The starting design was a nanobody modelled against a DUF3939 domain-containing protein from Bacillaceae.

Target: MFWSKRKKKKKQYPFIDVTIQDVRNAVITFSDRLSKGVFTTILVNEDNSIDFEQLAHIIGGIPTKNFYMSKETFDIFEEEEKEIPATLDSVQRAVDGYVKQFKQPPIITFDPNFRVNYHVLMQEGFLDFRPDIPLYIHKDGMITHIKPSK

Starting binder: EVQLVESGGGLVQAGGSLRLFCAASGFTVSDYNMSWLRQAPGKRREWVALINLWGWTDYADSVKDRFTISRDNAKNTVSLQMNSLKPEDTAIYFCARGDGGRVRRLPNFADYWGQGTQVTVSS

Predicted complex (target, then binder):
């Protein structure tokens, strides 16, 4: 939105090198401090990048690398995987809609890894493109790009 | 109006059992993923268990095989059977309504939860 006439950074934070786990911990801390009804997704820009201006006071700096977060699954990614969060967001919303309507997960029948069935999601109008990566559904209804192991 | 009311807490000796209940009003529990959360003094609220829309359950590692979440659609309640209780289980327990596993990952993401019920496990 439009900035105020006095919009200047009040405190400078150093640029720092952090791990993805440091970022995960900072997001959790931020989430714990939010007022009721305010969602952690306020940290996530339209391109799924994390807004570190809002996290700087928790981490103690501005990371030198970019990190990206799925708005729907909260998974965090580095630059090399920056395209995955948008796919997770689209598919998670589709899965949520399908489950709400059909009370069943949209998985490939008898798949031991519970792969998301993109065909049924597209056929039922919940998803309007075919993802180019496989996705899997956890028992809790959240999707992941990480193949479950046994 | 959406309300969640927890009950069944109390003082119990280590190794004992308790059953917590969550009475829901203003919505049908079978239409939502439901969770139990807990918060020990001075600690962050943590996810304990969930039951999803199609009846699958999952548990935090610290309570797996000791706790059982269940749903009674006729009474519109969710319950948590807690066996083999340990002092580390001492906390306020909250019933929560949230969307999917989001509550598991970010417990403050739940859109409603009750006032909680105290569970105290003495050694």
């Amino acid at each position: 939105m439009f900035w105020s006439k006095r919009k200047k950074k009040k405190k400078q934070y150093p640029f720092i090198d952090v791990t993805i786990q440091d970022v995960r911990n900072a997001v959790i801390t931020f989430s714990d401090r939010l007022s009721k009804g305010v969602f952690t997704t306020i940290l996530v820009n339209e391109d799924n990048s994390i807004d570190f201006e809002q996290l700087a006071h928790i981490i103690g700096g501005i990371p030198t690398k970019n990190f990206y977060m799925s708005k729907e699954t909260f998974d965090i990614f580095e630059e090399e995987e920056k395209e995955i969060p948008a796919t997770l967001d689209s598919v998670q919303r589709a899965v949520d809609g399908y489950v709400k309507q059909f009370k069943q997960p949209p998985i490939i029948t008898f798949d031991p890894n519970f792969r998301v069935n993109y065909h049924v999601l597209m056929q039922e109008g919940f998803l309007d493109f075919r993802p180019d990566i496989p996705l899997y559904i956890h028992k809790d209804g959240m999707i992941t790009h990480i193949k479950p192991s046994k | 109006e959406v309300q969640l009311v927890e009950s069944g807490g109390g003082l119990v000796q280590a190794g004992g059992s308790l059953r917590l209940f969550c009475a829901a009003s203003g919505f049908t529990v079978s239409d939502y993923n439901m969770s139990w959360l807990r918060q020990a003094p001075g600690k962050r609220r943590e996810w304990v268990a969930l039951i999803n829309l199609w009846g699958w359950t999952d548990y935090a590692d610290s309570v797996k095989d000791r706790f059982t979440i269940s749903r009674d659609n006729a009474k519109n309640t969710v319950s948590l059977q807690m066996n083999s209780l340990k002092p580390e289980d001492t906390a306020i327990y909250f019933c929560a309504r949230g969307d999917g596993g989001r509550v598991r990952r970010l417990p403050n993401f739940a859109d409603y939860w009750g006032q909680g019920t105290q569970v105290t496990v003495s050694s």

The binder's CDR3 loop supplied much of the interface. Its Arg102 formed salt bridges with target Glu72 and Asp96, its Arg104 and Arg105 paired with target Asp140, and several of its side chains gathered around target Phe74. In CDR2, Leu53 and Trp54 covered target Val99. All structures were predictions, and each effect came from comparing computed interfaces, with nothing measured.

## Step 1: L50K and F109M

With L50K and F109M, the target was predicted to be held more weakly, so the start remained the current lead. In CDR2, Lys50 added a salt bridge to target Asp140, while in CDR3, Met109 exchanged target Phe39 for Thr40. The pose shifted, and salt bridges to target Lys103 and Glu72 broke, which may have outweighed the new one.

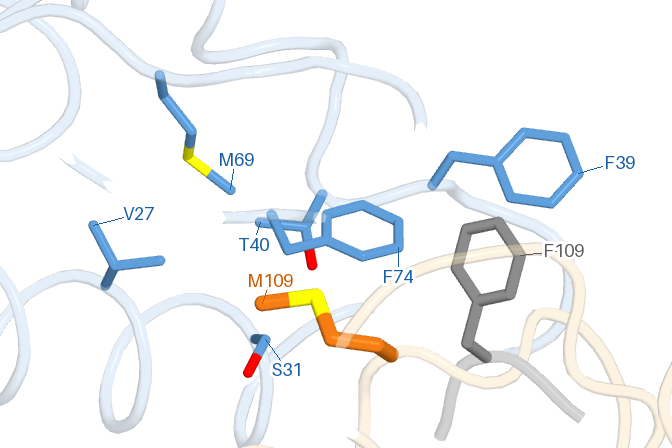
F109M near target Phe39, Thr40 and Phe74, with the old side chain gray, the new one orange and target residues blue. Only one of the repeated predictions is pictured each time, with dashes for its possible hydrogen bonds; the text counts only contacts that most of the models share.

## Step 2: G101P

G101P brought a decline in predicted affinity. Binder Gly101 had made a backbone hydrogen bond with target Asp140. Proline, which lacks an amide hydrogen and restricts the backbone, lay against target Asp96 and Val99 instead, and binder Val103 took over the bond. This rearrangement may have suited the loop less well.

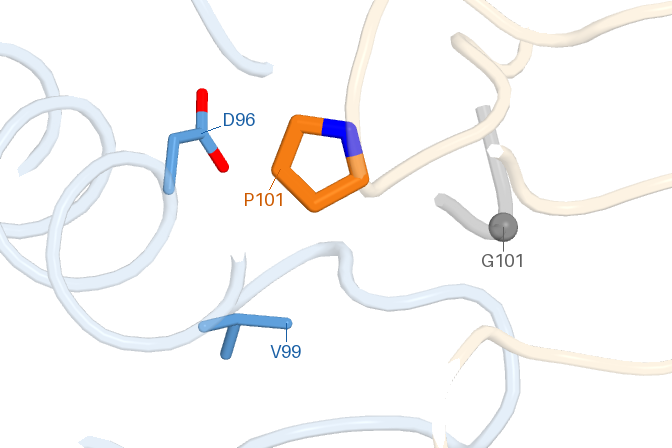
G101P beside target Asp96 and Val99, with the old binder laid onto the new pose.

## Step 3: G101P and R105K

For the variant with G101P and R105K, the modelled interface bound worse. The proline made the same exchange of contacts, and the pose moved. Although still positive, binder Lys105 lost the arginine's salt bridge to target Asp140 and its packing on Phe74 and Met142. Conserving charge had not conserved contacts.

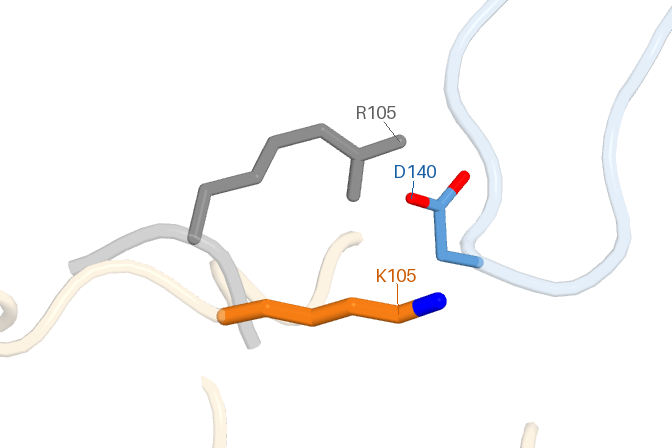
R105K near target Asp140, with the old binder overlaid on the new pose.

## Step 4: D31E and R104F

Against the current lead, D31E with R104F was predicted to be worse. In CDR1, the longer Glu31 only grazed target Lys103, the aspartate's salt bridge partner. In CDR3, Phe104 rested on target Phe74 and Met142 but could not pair with Asp140. The added packing apparently did not repay two lost salt bridges.

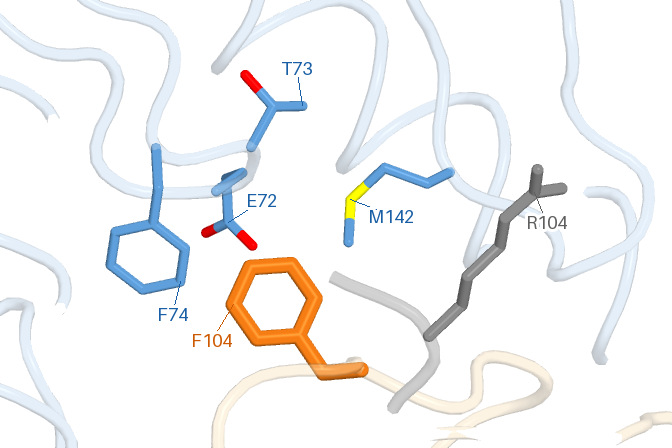
R104F near target Phe74 and Met142, with the old binder overlaid on the new pose.

## Step 5: L53I and G101P

Weaker binding was computed for L53I with G101P. Binder Ile53 kept target Val99 and also reached Lys103, while the proline again gave up the bond to target Asp140 and met Asp96 and Val99. Given step 2, the proline was the likelier cause.

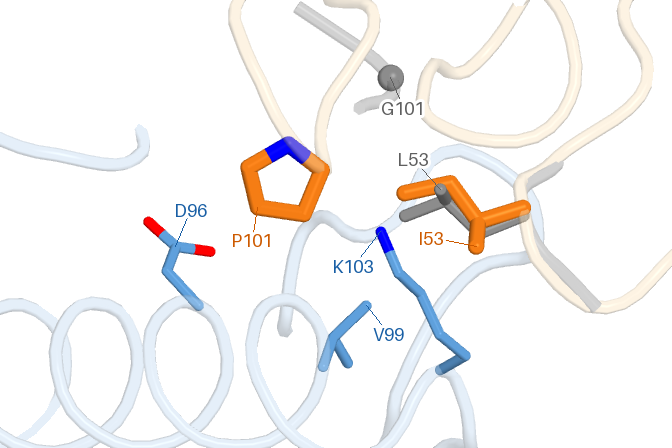
G101P and L53I near target Asp96, Val99 and Lys103, with the old binder overlaid on the new pose.

## Step 6: N33Y

With N33Y adopted, the target was expected to be held more tightly, and this variant became the current lead. In CDR1, Asn33 had scarcely reached target Asp140. The larger tyrosine packed against target Gly141, where the absence of a side chain plausibly left room for a ring. Binder Leu106 also gained contact with target Ile28.

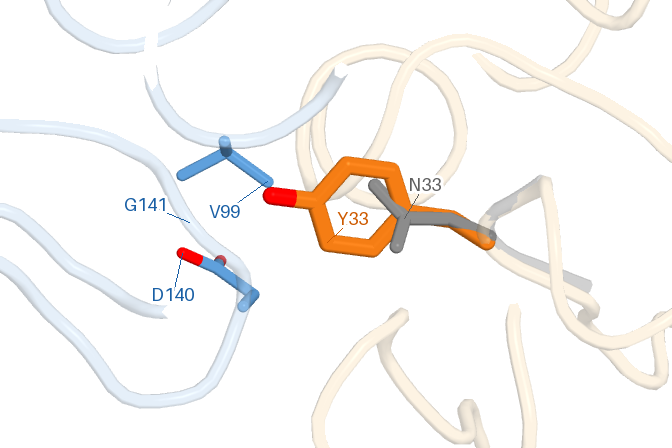
N33Y beside target Val99, Asp140 and Gly141.

## Step 7: L106F and N108Q

L106F and N108Q together improved predicted affinity, and both were carried forward. In CDR3, Leu106 had touched target Ile28, Thr40 and Phe74; the phenylalanine lay against Ser31 and Phe74. Binder Gln108 lost the asparagine's hydrogen bond to the backbone of target Ser31. Pairing two aromatic rings may have helped, but contacts were also lost elsewhere, and neither mutation was tested alone.

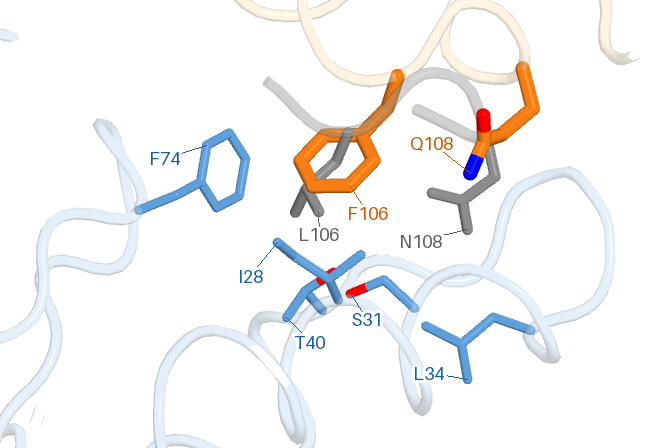
L106F and N108Q among target Ile28, Ser31, Thr40 and Phe74.

## Step 8: R105V

The R105V variant bound worse in the prediction. In the current lead, binder Arg105 only brushed target Thr73 and Phe74, whereas valine packed on Phe74. Binder Phe106 also gained target Thr40, so the contacts did not explain the decline.

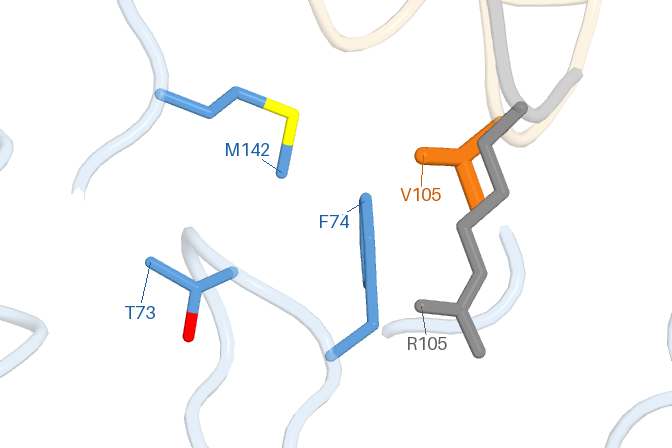
R105V near target Thr73, Phe74 and Met142.

## Step 9: R104Y and F109N

R104Y with F109N ranked below the current lead in predicted binding. Binder Asn109 stayed against target Phe39 and added a hydrogen bond to Thr40, but binder Tyr104 lost the salt bridge to target Asp140. As in step 4, removing that charge was a plausible cost, though losing the ring at binder position 109 could also have mattered.

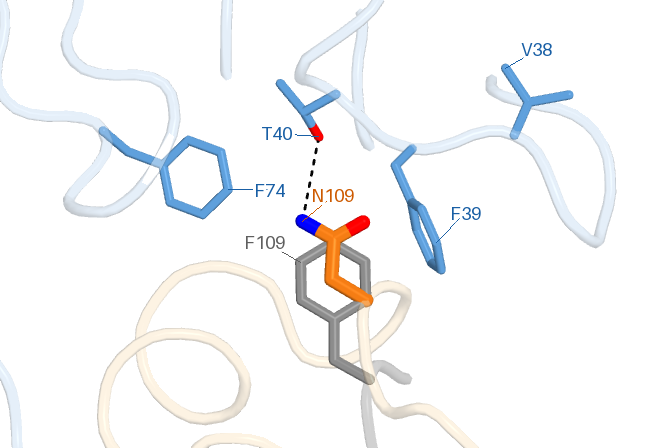
F109N near target Val38, Phe39, Thr40 and Phe74.

## Step 10: G101P

Computed on the current lead, G101P left binding about the same. The backbone bond to target Asp140 disappeared again, but the proline now settled on target Gly141 and Met142. That packing may have offset the loss, suggesting that the cost of a mutation depended on its surroundings. Glycine was retained.

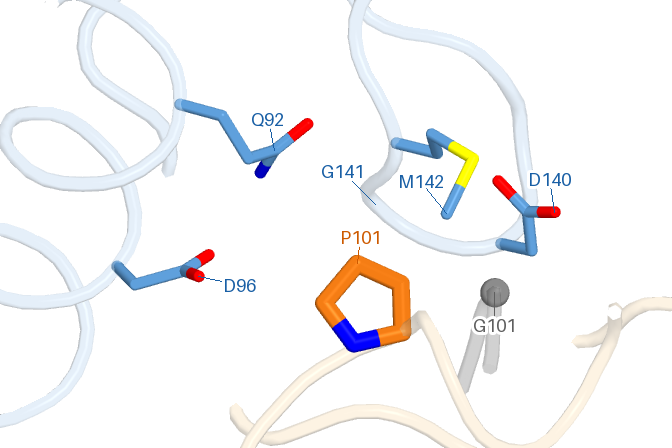
G101P near target Asp140, Gly141 and Met142.

## Step 11: N52T and R105L

With N52T and R105L, the target was predicted to be held more tightly, and both joined the current lead. In CDR2, Thr52 gave up a hydrogen bond to the backbone of target Lys139, while the neighbouring tryptophans gained contacts with target His138, Lys139 and Gly141. Binder Leu105 packed on target Phe74, which the arginine had hardly touched. Valine had done so too, so the gain may have reflected leucine's shape, the CDR2 change or both.

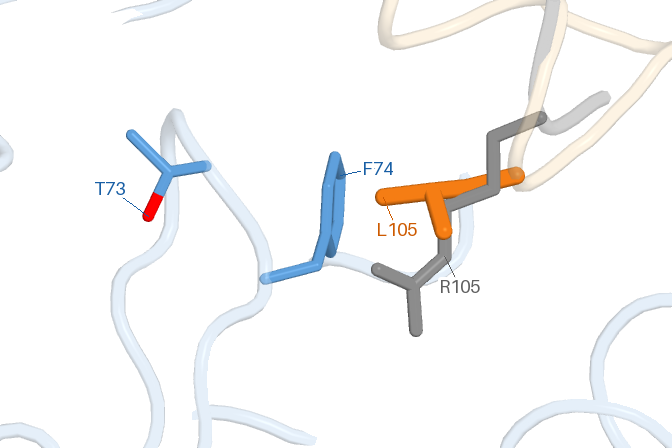
R105L beside target Thr73 and Phe74.

## Step 12: L53I

L53I produced no clear departure in predicted affinity and was not kept. Binder Leu53 had touched target Val99 and Lys103, while isoleucine kept only Lys103. The position seemed to tolerate either hydrophobic shape.

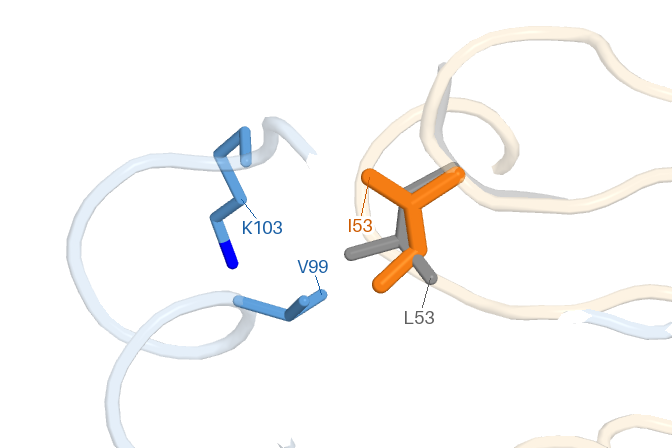
L53I beside target Val99 and Lys103.

## Step 13: Y33F

For the Y33F variant, the modelled interface bound about as well, and tyrosine stayed. Binder Tyr33 by now only skimmed target Val99, Asp140 and Gly141, while phenylalanine rested on Gly141. The hydroxyl therefore appeared dispensable.

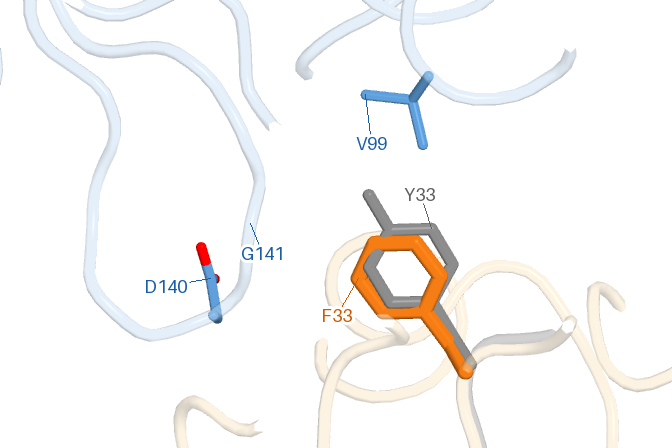
Y33F beside target Val99, Asp140 and Gly141.

## Step 14: Y33L and R102H

Against the current lead, Y33L with R102H was predicted to be far worse. Binder His102 kept the hydrogen bond to the backbone of target Glu72 and the packing on Phe74 and Met142. Shorter than arginine and mostly neutral, however, it lost the salt bridges to target Glu72 and Asp96. This probably drove the fall, although binder Leu33, with no ring and only a glancing contact with target Asp140, may have contributed.

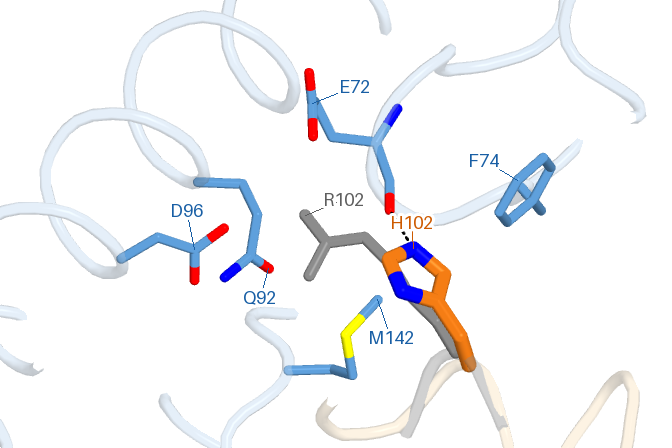
R102H among target Glu72, Phe74, Asp96 and Met142.

## Step 15: T57I and G101P

Essentially unaltered binding was computed for T57I with G101P, and neither was kept. In CDR2, residue 57 barely reached target Lys139 before or after. The proline again traded the bond to target Asp140 for packing on Gly141 and Met142. Elsewhere, a salt bridge gained with target Lys103 may have balanced one lost with Asp96.

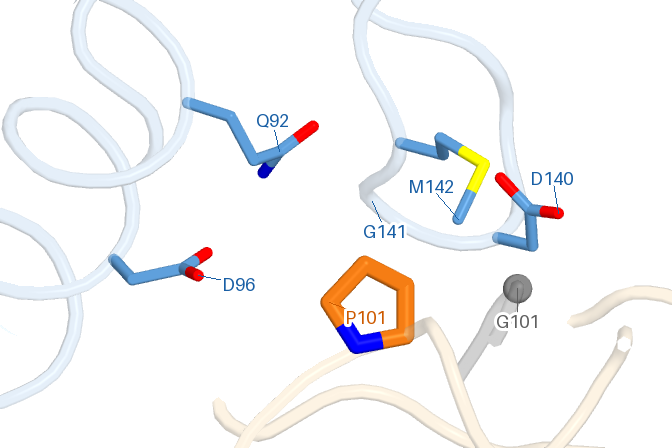
G101P among target Asp96, Asp140, Gly141 and Met142.

## What the target wanted

The best variant was that of step 11, carrying N33Y, N52T, R105L, L106F and N108Q. Its predicted binding was far better than the start's, and its interface was modelled with confidence.

Final binder: EVQLVESGGGLVQAGGSLRLFCAASGFTVSDYYMSWLRQAPGKRREWVALITLWGWTDYADSVKDRFTISRDNAKNTVSLQMNSLKPEDTAIYFCARGDGGRVRLFPQFADYWGQGTQVTVSS

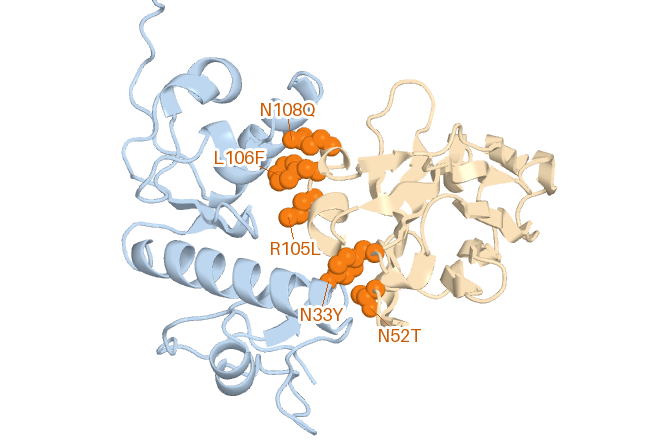
The final complex, with the target pale blue, the binder pale orange and the side chains that differ from the start as orange spheres.

The predictions favored a binder that met the target's acidic residues with arginines: Arg102 for target Glu72 and Asp96, and Arg104 for target Asp140. Around target Phe74, they favored the large hydrophobic side chains of binder Leu105, Phe106 and Phe109. Most of these preferences were inferred from paired mutations. Single mutations supported an aromatic ring at binder position 33 and either leucine or isoleucine at 53. Binder Trp54 and Trp56 packed broadly but were never varied.

The predictions argued against replacing binder Arg102 or Arg104 with uncharged residues, removing the ring at 109, or placing valine at 105. At binder position 101, they favored keeping glycine and its backbone bond to target Asp140, since proline was at best neutral.